Interviewer: The target is an SCP2 sterol-binding domain-containing protein from Bacillota, and the binder is a nanobody, numbered sequentially along its chain.

Target: MATAEELREALEDFVFRYREEPRLKVMNRDWDRVLHVAPTDLPEGHFTLRVKDGDVFLEDGAPENPDMVLRATSDLLTDLFFGDISPTEPYMKGDLRIEASEEDTMRLDVITLMIWGE

Starting design: QVQLQESGGGLVQAGGSLRLSCAASGHISSNYLIGWFRQAPGKEREFVGAISLRVDTTSYADSVKDRFTISRDNAKNTVYLEMNNLKPEDTAVYYCAANRNGVFSIGLPEQYQYWGQGTQVTVSS

Here is the predicted structure of the unmutated complex.
């Protein structure tokens, strides 16, 4: 089980990698969204990733009105946000649950591929 | 590059069974995700199910869950879609598709780069 601090470190690394890719700011300029990072096994490890004006911000705690929710164990979320595993198999197994529209889910795929893709 | 060819389509009575094959040529590795899609006349292409070749994990659309099974034969480089308890609503052209990069939007056709030509399945009432 990852700690809240370990999950925060993964999310901070993700924010850093996001900001290293200038195409993401342009692509997401009109895509303001709130993402709830929701560990199933770590009550104090809930976080918010806020996309605004093409940039991304990490906030402590669960958001009141998320556009998207990622639900998984703290270990799985930590590995995902460090880019150490693909989301595909956890999603297919039901270990990762994604509560989002199809359009928002496709946007998350594009972001993931731009940061860690070939 | 990957080339895909579906086979095994045909006409079947409601309640019957049919097995489709997706034969792959070229360099298929364990990193591929193989998806099955179908398209009925006048409708958009619909996700049926997928298999990750890395670990044999499968996922299915709710409409076919518990009736359809995806499996593979590594020796023949072939993925199968076994369809049981077929209904007239299952009538469609069935396609297999491949994605090498992995995505969690596995149900979206836009995420797949390689497509077969399709095989017709017709379920009579």
């Amino acid at each position: 089980m990852a700690t809240a601090e370990e999950l925060r470190e993964a999310l901070e690394d993700f924010v850093f990698r996001y900001r290293e890719e200038p195409r993401l700011k342009v692509m997401n300029r009109d895509w303001d969204r709130v993402l709830h990072v929701a560990p199933t096994d770590l009550p104090e490890g809930h976080f918010t990733l806020r996309v605004k004006d093409g940039d991304v911000f990490l906030e402590d705690g669960a958001p009141e009105n998320p556009d998207m929710v990622l639900r998984a164990t703290s270990d799985l979320l930590t590995d995902l946000f460090f880019g150490d595993i693909s989301p595909t198999e956890p999603y297919m197994k039901g270990d990762l649950r994604i509560e989002a529209s199809e359009e928002d889910t496709m946007r998350l795929d594009v972001i993931t591929l731009m940061i860690w893709g070939e | 590059q990957v080339q895909l060819q579906e086979s095994g389509g045909g006409l079947v009575q409601a309640g019957g069974s049919l097995r489709l094959s997706c034969a792959a040529s070229g360099h298929i590795s364990s990193n591929y995700l193989i998806g099955w899609f179908r398209q009925a006349p006048g409708k958009e292409r619909e996700f049926v199910g997928a298999i990750s070749l890395r670990v044999d994990t499968t996922s299915y659309a709710d409409s076919v869950k518990d009736r359809f099974t995806i499996s593979r034969d590594n020796a023949k480089n072939t993925v199968y879609l076994e369809m049981n308890n077929l209904k007239p609503e299952d009538t469609a052209v069935y396609y297999c598709a491949a994605n090498r990069n992995g995505v969690f939007s596995i149900g979206l056709p836009e995420q797949y780069q390689y497509w077969g030509q399709g095989t017709q399945v017709t379920v009579s009432s």

How does this design sit?

Designer: On a largely helical face. CDR2 meets the target's Glu89, Met92 and Lys93. In CDR3, Phe104 nestles among the target's Pro87, Tyr91, Ile98 and Leu108, and both it and Ser105 hydrogen-bond to the target's Asp109. All structures and outcomes here are predicted by computation, not measured by experiment.

Interviewer: Each trial mutates the incumbent, the best design so far. What does S52M do in CDR2?

Designer: It comes out far behind in the prediction. Ser52 hydrogen-bonds to the target's Glu89 and touches Met92, whereas the variant cannot be placed reliably. Methionine lacks the hydroxyl and probably needs too much room.

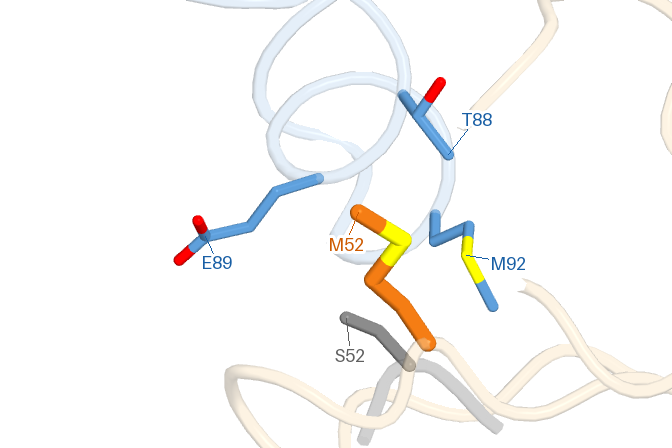
S52M near target Thr88, Glu89 and Met92, with the old side chain gray, the new one orange and target residues blue. Here and below, any dashes link polar atoms that lie close in one sampled model; the text counts only contacts that most of the models share.

Interviewer: And A50L/S52H/I106L?

Designer: That is far inferior by the score, with no dependable binding position. Originally Ala50 grazes the target's Met92, Ser52 bonds to Glu89, and Ile106 rests on Tyr91 and Met92. Crowding at 52 would fit both trials, but this one cannot isolate it.

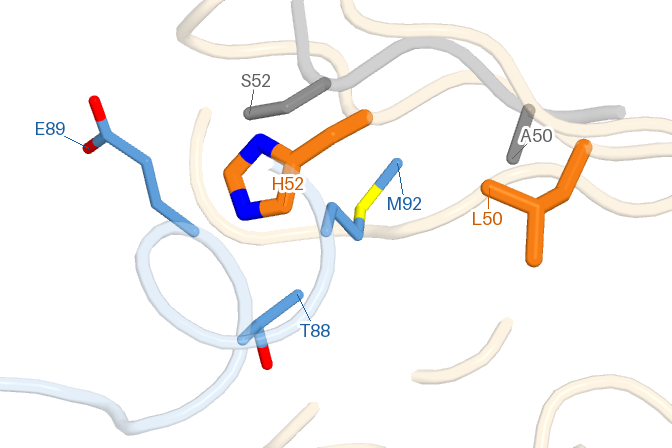
S52H and A50L beside target Thr88, Glu89 and Met92.

Interviewer: What about L33I/G102L/L108F, spanning CDR1 and CDR3?

Designer: It comes out ahead and becomes the incumbent. Ile33 only brushes the target's Met92, where leucine lay against Thr88 and Met92. Leu102 grazes the target's Asp109 instead of Ser86 and Thr88. Phe108 keeps the target's Glu102 but loses Met106, which binder Gln111 picks up. CDR2 also loses a hydrogen bond and salt bridge to Glu89, so the contacts do not readily explain the gain.

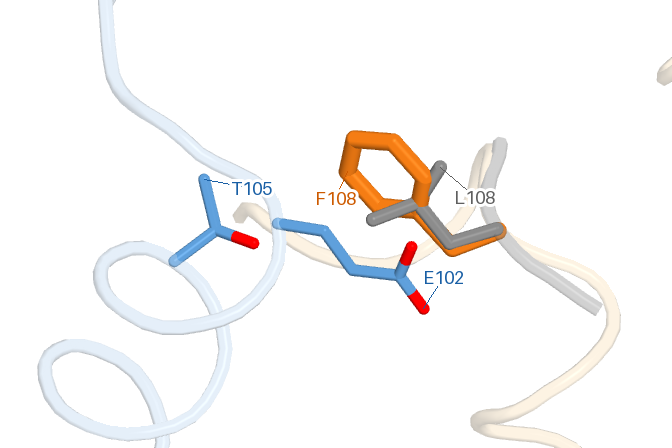
L108F near target Glu102 and Thr105, with the old binder laid onto the new pose.

Interviewer: How does S105P fare?

Designer: It falls far behind in the prediction, and its placement is uncertain. Binder Ser105 bonds to the target's Asp109 through both backbone and side chain. Proline has neither an amide hydrogen nor a hydroxyl, which likely undoes that anchor.

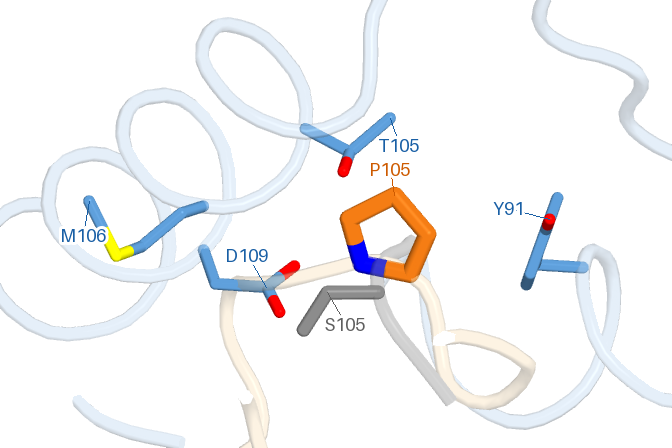
S105P laid onto the earlier pose, with target Tyr91, Thr105, Met106 and Asp109.

Interviewer: Take I33Y/L102M/F104I.

Designer: By the score it is far inferior, with no trustworthy pose. Binder Ile33 and Leu102 make only glancing contacts, while Phe104 fills a hydrophobic pocket including the target's Tyr91, Leu96 and Ile98. Losing that ring is the likeliest cause, though the other mutations may contribute.

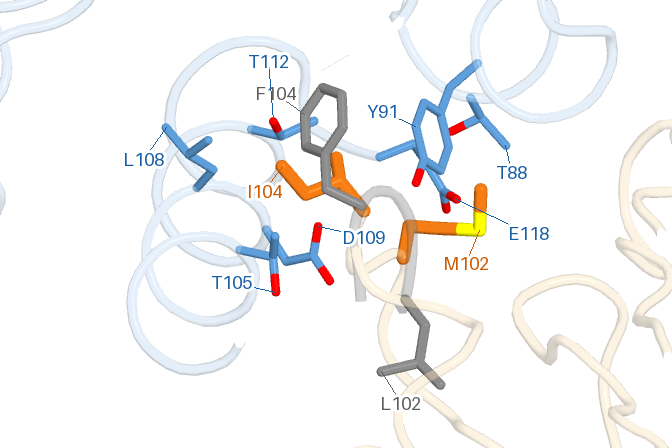
F104I and L102M laid onto the earlier pose, with target residues including Tyr91, Leu108 and Asp109.

Interviewer: What happens with A50D/I51Q/S105Y?

Designer: The prediction puts it far behind and finds no convincing fit. Binder Ala50 and Ile51 just skim the target's Met92, while Ser105 holds Asp109. Tyrosine may be too long to make serine's bond, and the polar CDR2 replacements could disturb the fold.

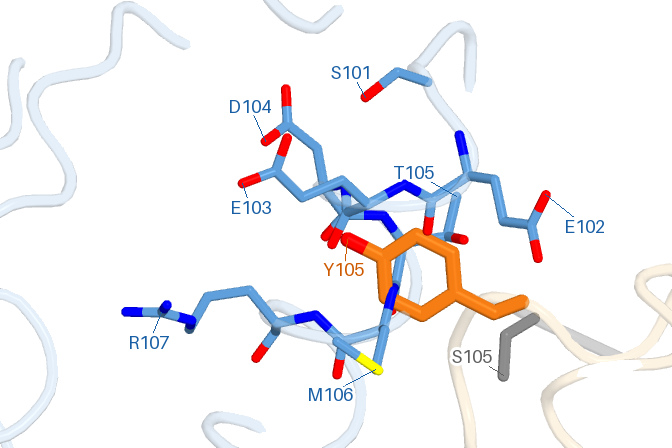
S105Y laid onto the earlier pose, with target Ser101 through Arg107.

Interviewer: And V55G/L102D?

Designer: Far inferior by the score. Binder position 55 grazes the target's Glu89 either way, while Asp102 leaves the target's Asp109 to skim Ser86, Thr88, Thr112 and Leu113. Binder Arg54 regains its salt bridge, but Val103 and Phe104 lose their packing against the target's Tyr91, and Val103 trades its backbone bond from Asp109 to Thr88. Repulsion between the aspartates may shift the loop.

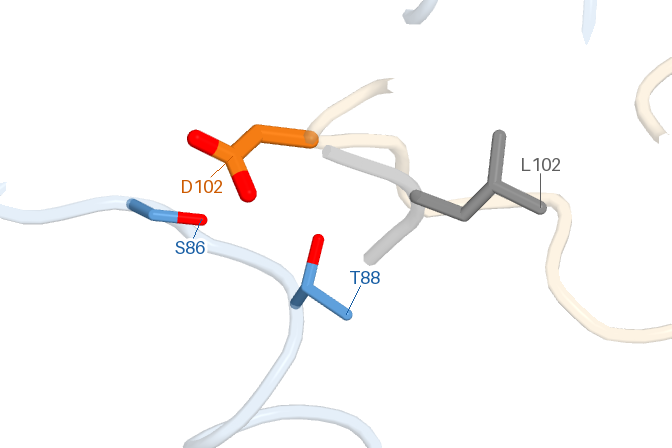
L102D near target Ser86 and Thr88, with the old binder laid onto the new pose.

Interviewer: What does S105R do on its own?

Designer: It comes out far behind, without a reliable pose. Arginine might seem a natural partner for the target's Asp109, but serine bonds to it at close range. The position apparently needs a short hydrogen-bond donor more than a positive charge.

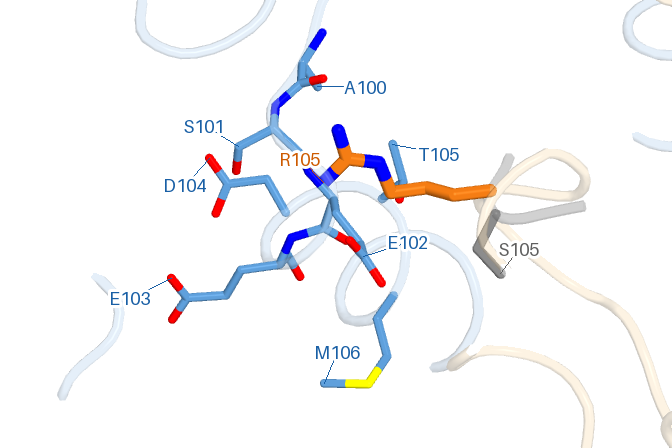
S105R laid onto the earlier pose, with target Ala100 through Met106.

Interviewer: How about V103W?

Designer: The score rates it far inferior, and the complex is left uncertain. Binder Val103 fits against the target's Pro87, Thr88 and Tyr91, with a backbone bond to Asp109. Tryptophan's double ring is probably too large for that space.

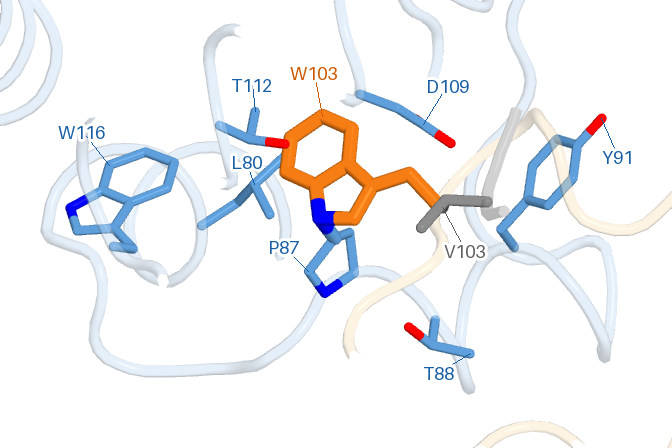
V103W among target residues including Pro87, Thr88, Tyr91, Asp109 and Trp116.

Interviewer: And F108K?

Designer: It lands far behind in the prediction, with no settled placement. Binder Phe108 lies against the target's Glu102. Lysine offers a complementary charge, so the result suggests that hydrophobic cover matters more here.

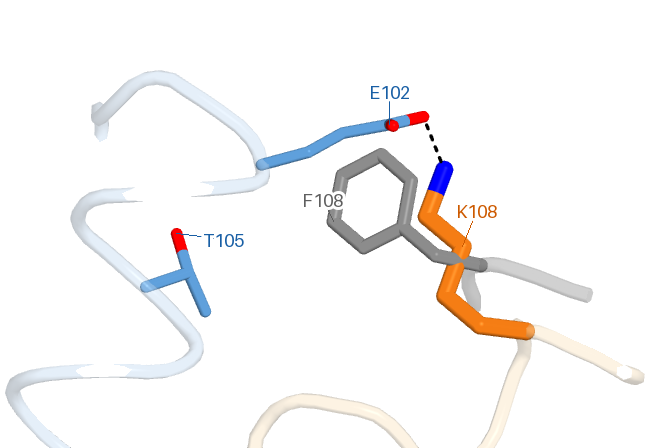
F108K beside target Glu102 and Thr105.

Interviewer: What comes of N31L/L102Y/F108H?

Designer: It is far inferior by the score. Binder position 31 loses its faint touch on the target's Glu118, Tyr102 grazes Ser86 and Thr88 instead of Asp109, and His108 meets Glu102 and Met106. Binder Tyr32 gains hydrogen bonds, but Val103 loses its hold on the target's Tyr91 and Asp109. That CDR3 disturbance may outweigh the gains.

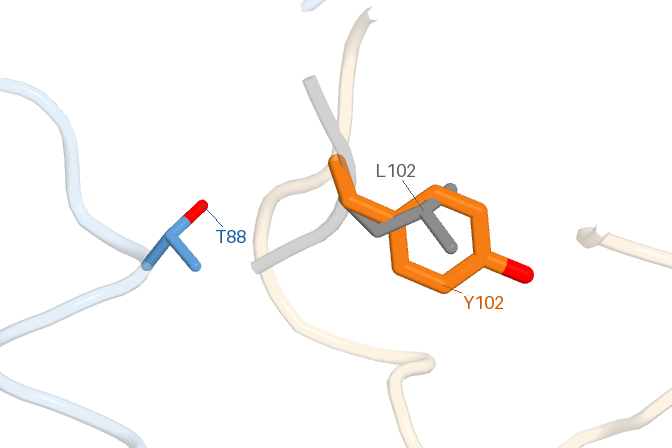
L102Y near target Thr88, with the old binder laid onto the new pose.

Interviewer: And L102N alone?

Designer: It comes out behind. Both side chains merely brush the target's Asp109, but binder Phe104 gains contact with Asp109 while losing the target's Leu96 and Thr105. Position 102 may act indirectly, through the loop's shape.

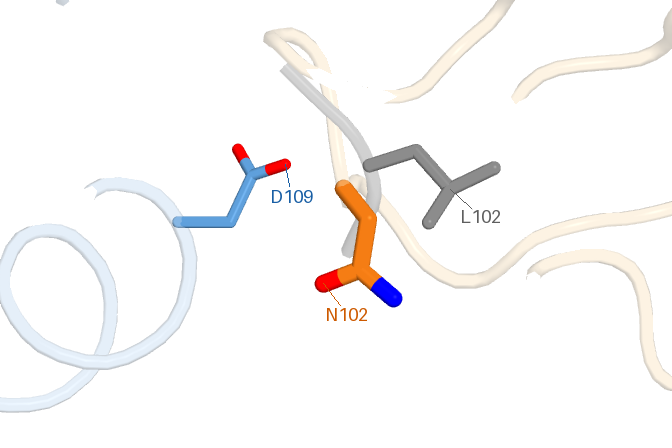
L102N beside target Asp109.

Interviewer: Where does N31G/F108L/Q111R stand?

Designer: About level by the score, so the incumbent stays. Gly31 loses the glancing contact with the target's Glu118. Binder Leu108 adds the target's Met106 to Glu102, while Arg111 keeps Met106 but drops glutamine's hydrogen bond to Glu102. The effects may cancel, or each may be small.

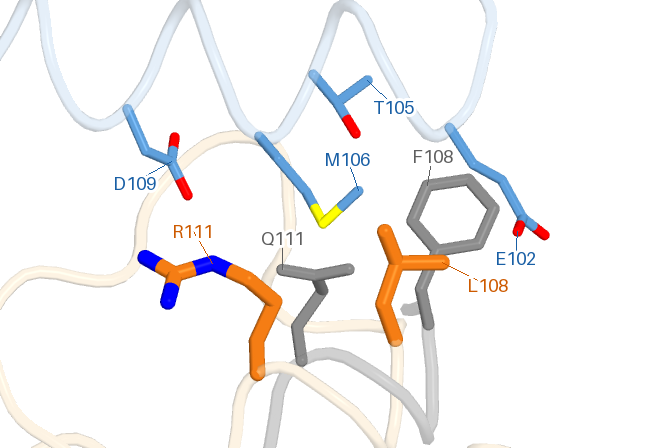
F108L and Q111R with target Glu102, Thr105, Met106 and Asp109.

Interviewer: What does V103I do?

Designer: It is superior by the score and becomes the incumbent. Binder Ile103 keeps the target's Pro87 and the backbone bond to Asp109, exchanging Thr88 and Tyr91 for Thr112 and Leu113. One extra carbon seems to reach further along the helix without tryptophan's bulk.

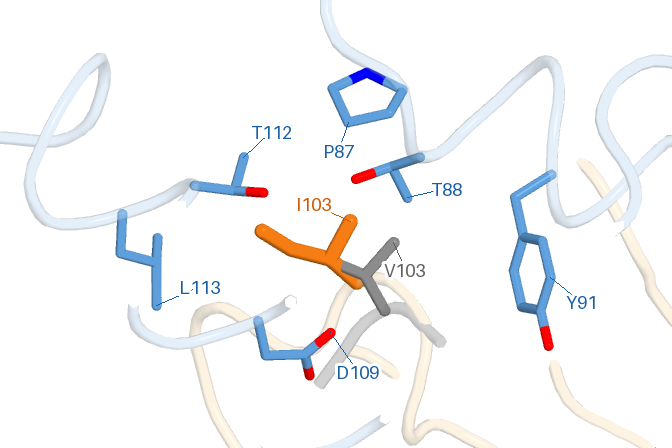
V103I among target Pro87, Thr88, Tyr91, Asp109, Thr112 and Leu113.

Interviewer: And S59A/F104A/I106V?

Designer: That comes out far behind, with no credible pose. Binder Ser59 and Ile106 both lean on the target's Met92, and Phe104 occupies the pocket. All three shrink, and emptying the pocket is plausibly the greatest cost.

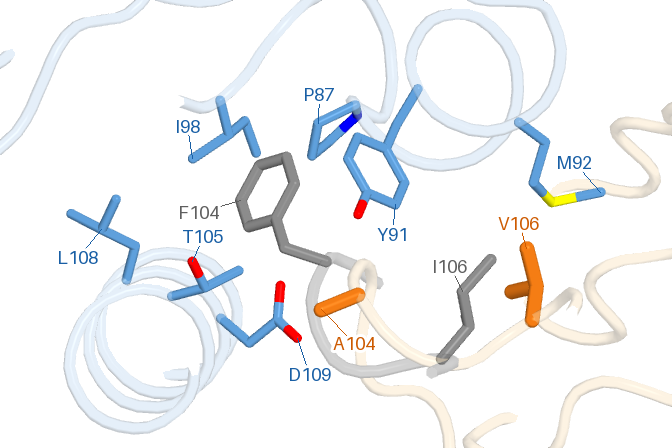
F104A and I106V with target residues including Tyr91, Met92, Ile98 and Leu108.

Interviewer: How does T58W/F108R/Q111L compare?

Designer: By the score, it is far inferior. Binder position 58 still skims the target's Met92, and 111 still touches Met106. Arg108 forms a salt bridge and a hydrogen bond with the target's Glu102, but gives up phenylalanine's contacts with Thr105 and Met106. Binder Phe104 also loses its backbone bond to Tyr91. As with lysine, charge seems a poor substitute for packing, though arginine is not isolated here.

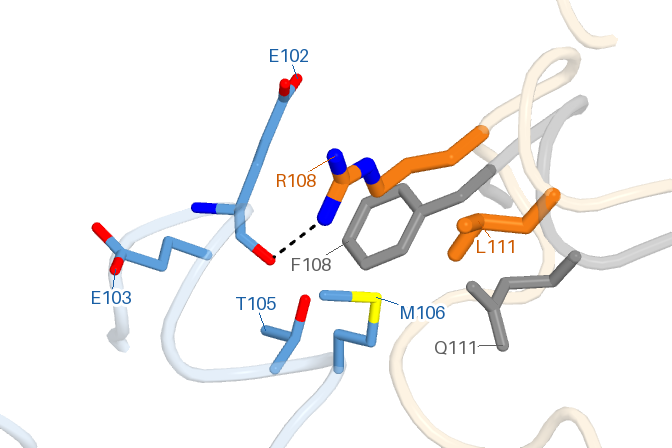
F108R and Q111L with target Glu102, Glu103, Thr105 and Met106.

Interviewer: What about F104L?

Designer: The prediction places it behind. Binder Leu104 retains the target's Tyr91 and Leu108 and the backbone bond to Asp109, but no longer reaches Pro87, Leu96 or Ile98. CDR2 recovers its bonds to the target's Glu89, apparently not enough to offset an underfilled pocket.

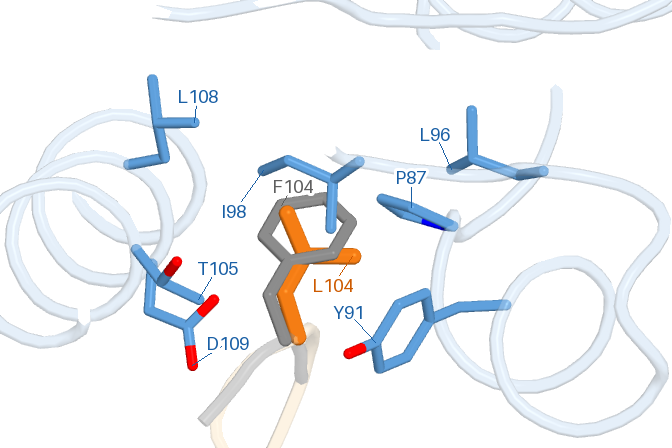
F104L among target Pro87, Tyr91, Leu96, Ile98, Thr105, Leu108 and Asp109.

Interviewer: And S105T/I106Y?

Designer: It comes out ahead and becomes the incumbent. Binder Thr105 preserves both of serine's bonds to the target's Asp109 and adds packing against the target's Thr105, Met106 and Asp109. Tyr106 covers the target's Tyr91 as well as Met92. Binder Ser52 and Arg54 regain their bonds to Glu89, though Phe104 loses its backbone bond to Tyr91. Added packing around an intact anchor probably helps, but neither mutation can take sole credit.

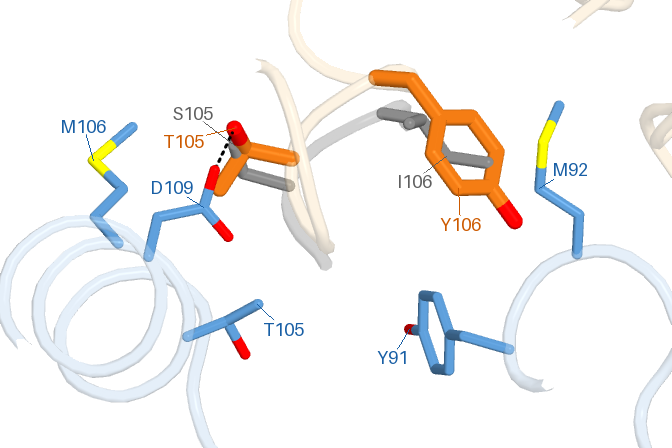
S105T and I106Y with target Tyr91, Met92, Thr105, Met106 and Asp109.

Interviewer: Which design is best overall?

Designer: The one carrying L33I/G102L/V103I/S105T/I106Y/L108F. It is far superior to the start by the score, and its interface is predicted with confidence.

Final design: QVQLQESGGGLVQAGGSLRLSCAASGHISSNYIIGWFRQAPGKEREFVGAISLRVDTTSYADSVKDRFTISRDNAKNTVYLEMNNLKPEDTAVYYCAANRNLIFTYGFPEQYQYWGQGTQVTVSS

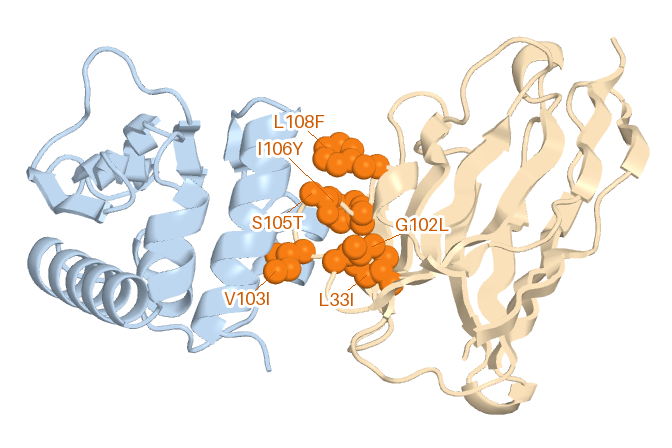
The whole final complex, with the target pale blue, the binder pale orange and side chains that differ from the start as orange spheres.

Interviewer: So what does this target want from a binder?

Designer: The predictions favor a CDR3 that combines hydrophobic packing with hydrogen bonds from binder positions 103 to 105 to the target's Asp109. They favor isoleucine at 103, phenylalanine at 104 to fill the pocket around the target's Tyr91 and Ile98, and a short hydroxyl side chain at 105, with threonine there and tyrosine at 106 doing well together. Binder position 108 suits phenylalanine or leucine, and 102 prefers leucine to asparagine. In CDR2, Ser52 and Arg54 engage the target's Glu89, while Thr57 and Ser59 rest on Met92.

They disfavor bulk at binder position 52, tryptophan at 103, smaller side chains at 104, and proline or long side chains at 105. Positive charge at 108 also fares poorly, even beside a target glutamate: on this acidic face, a close fit appears to count for more than an added salt bridge.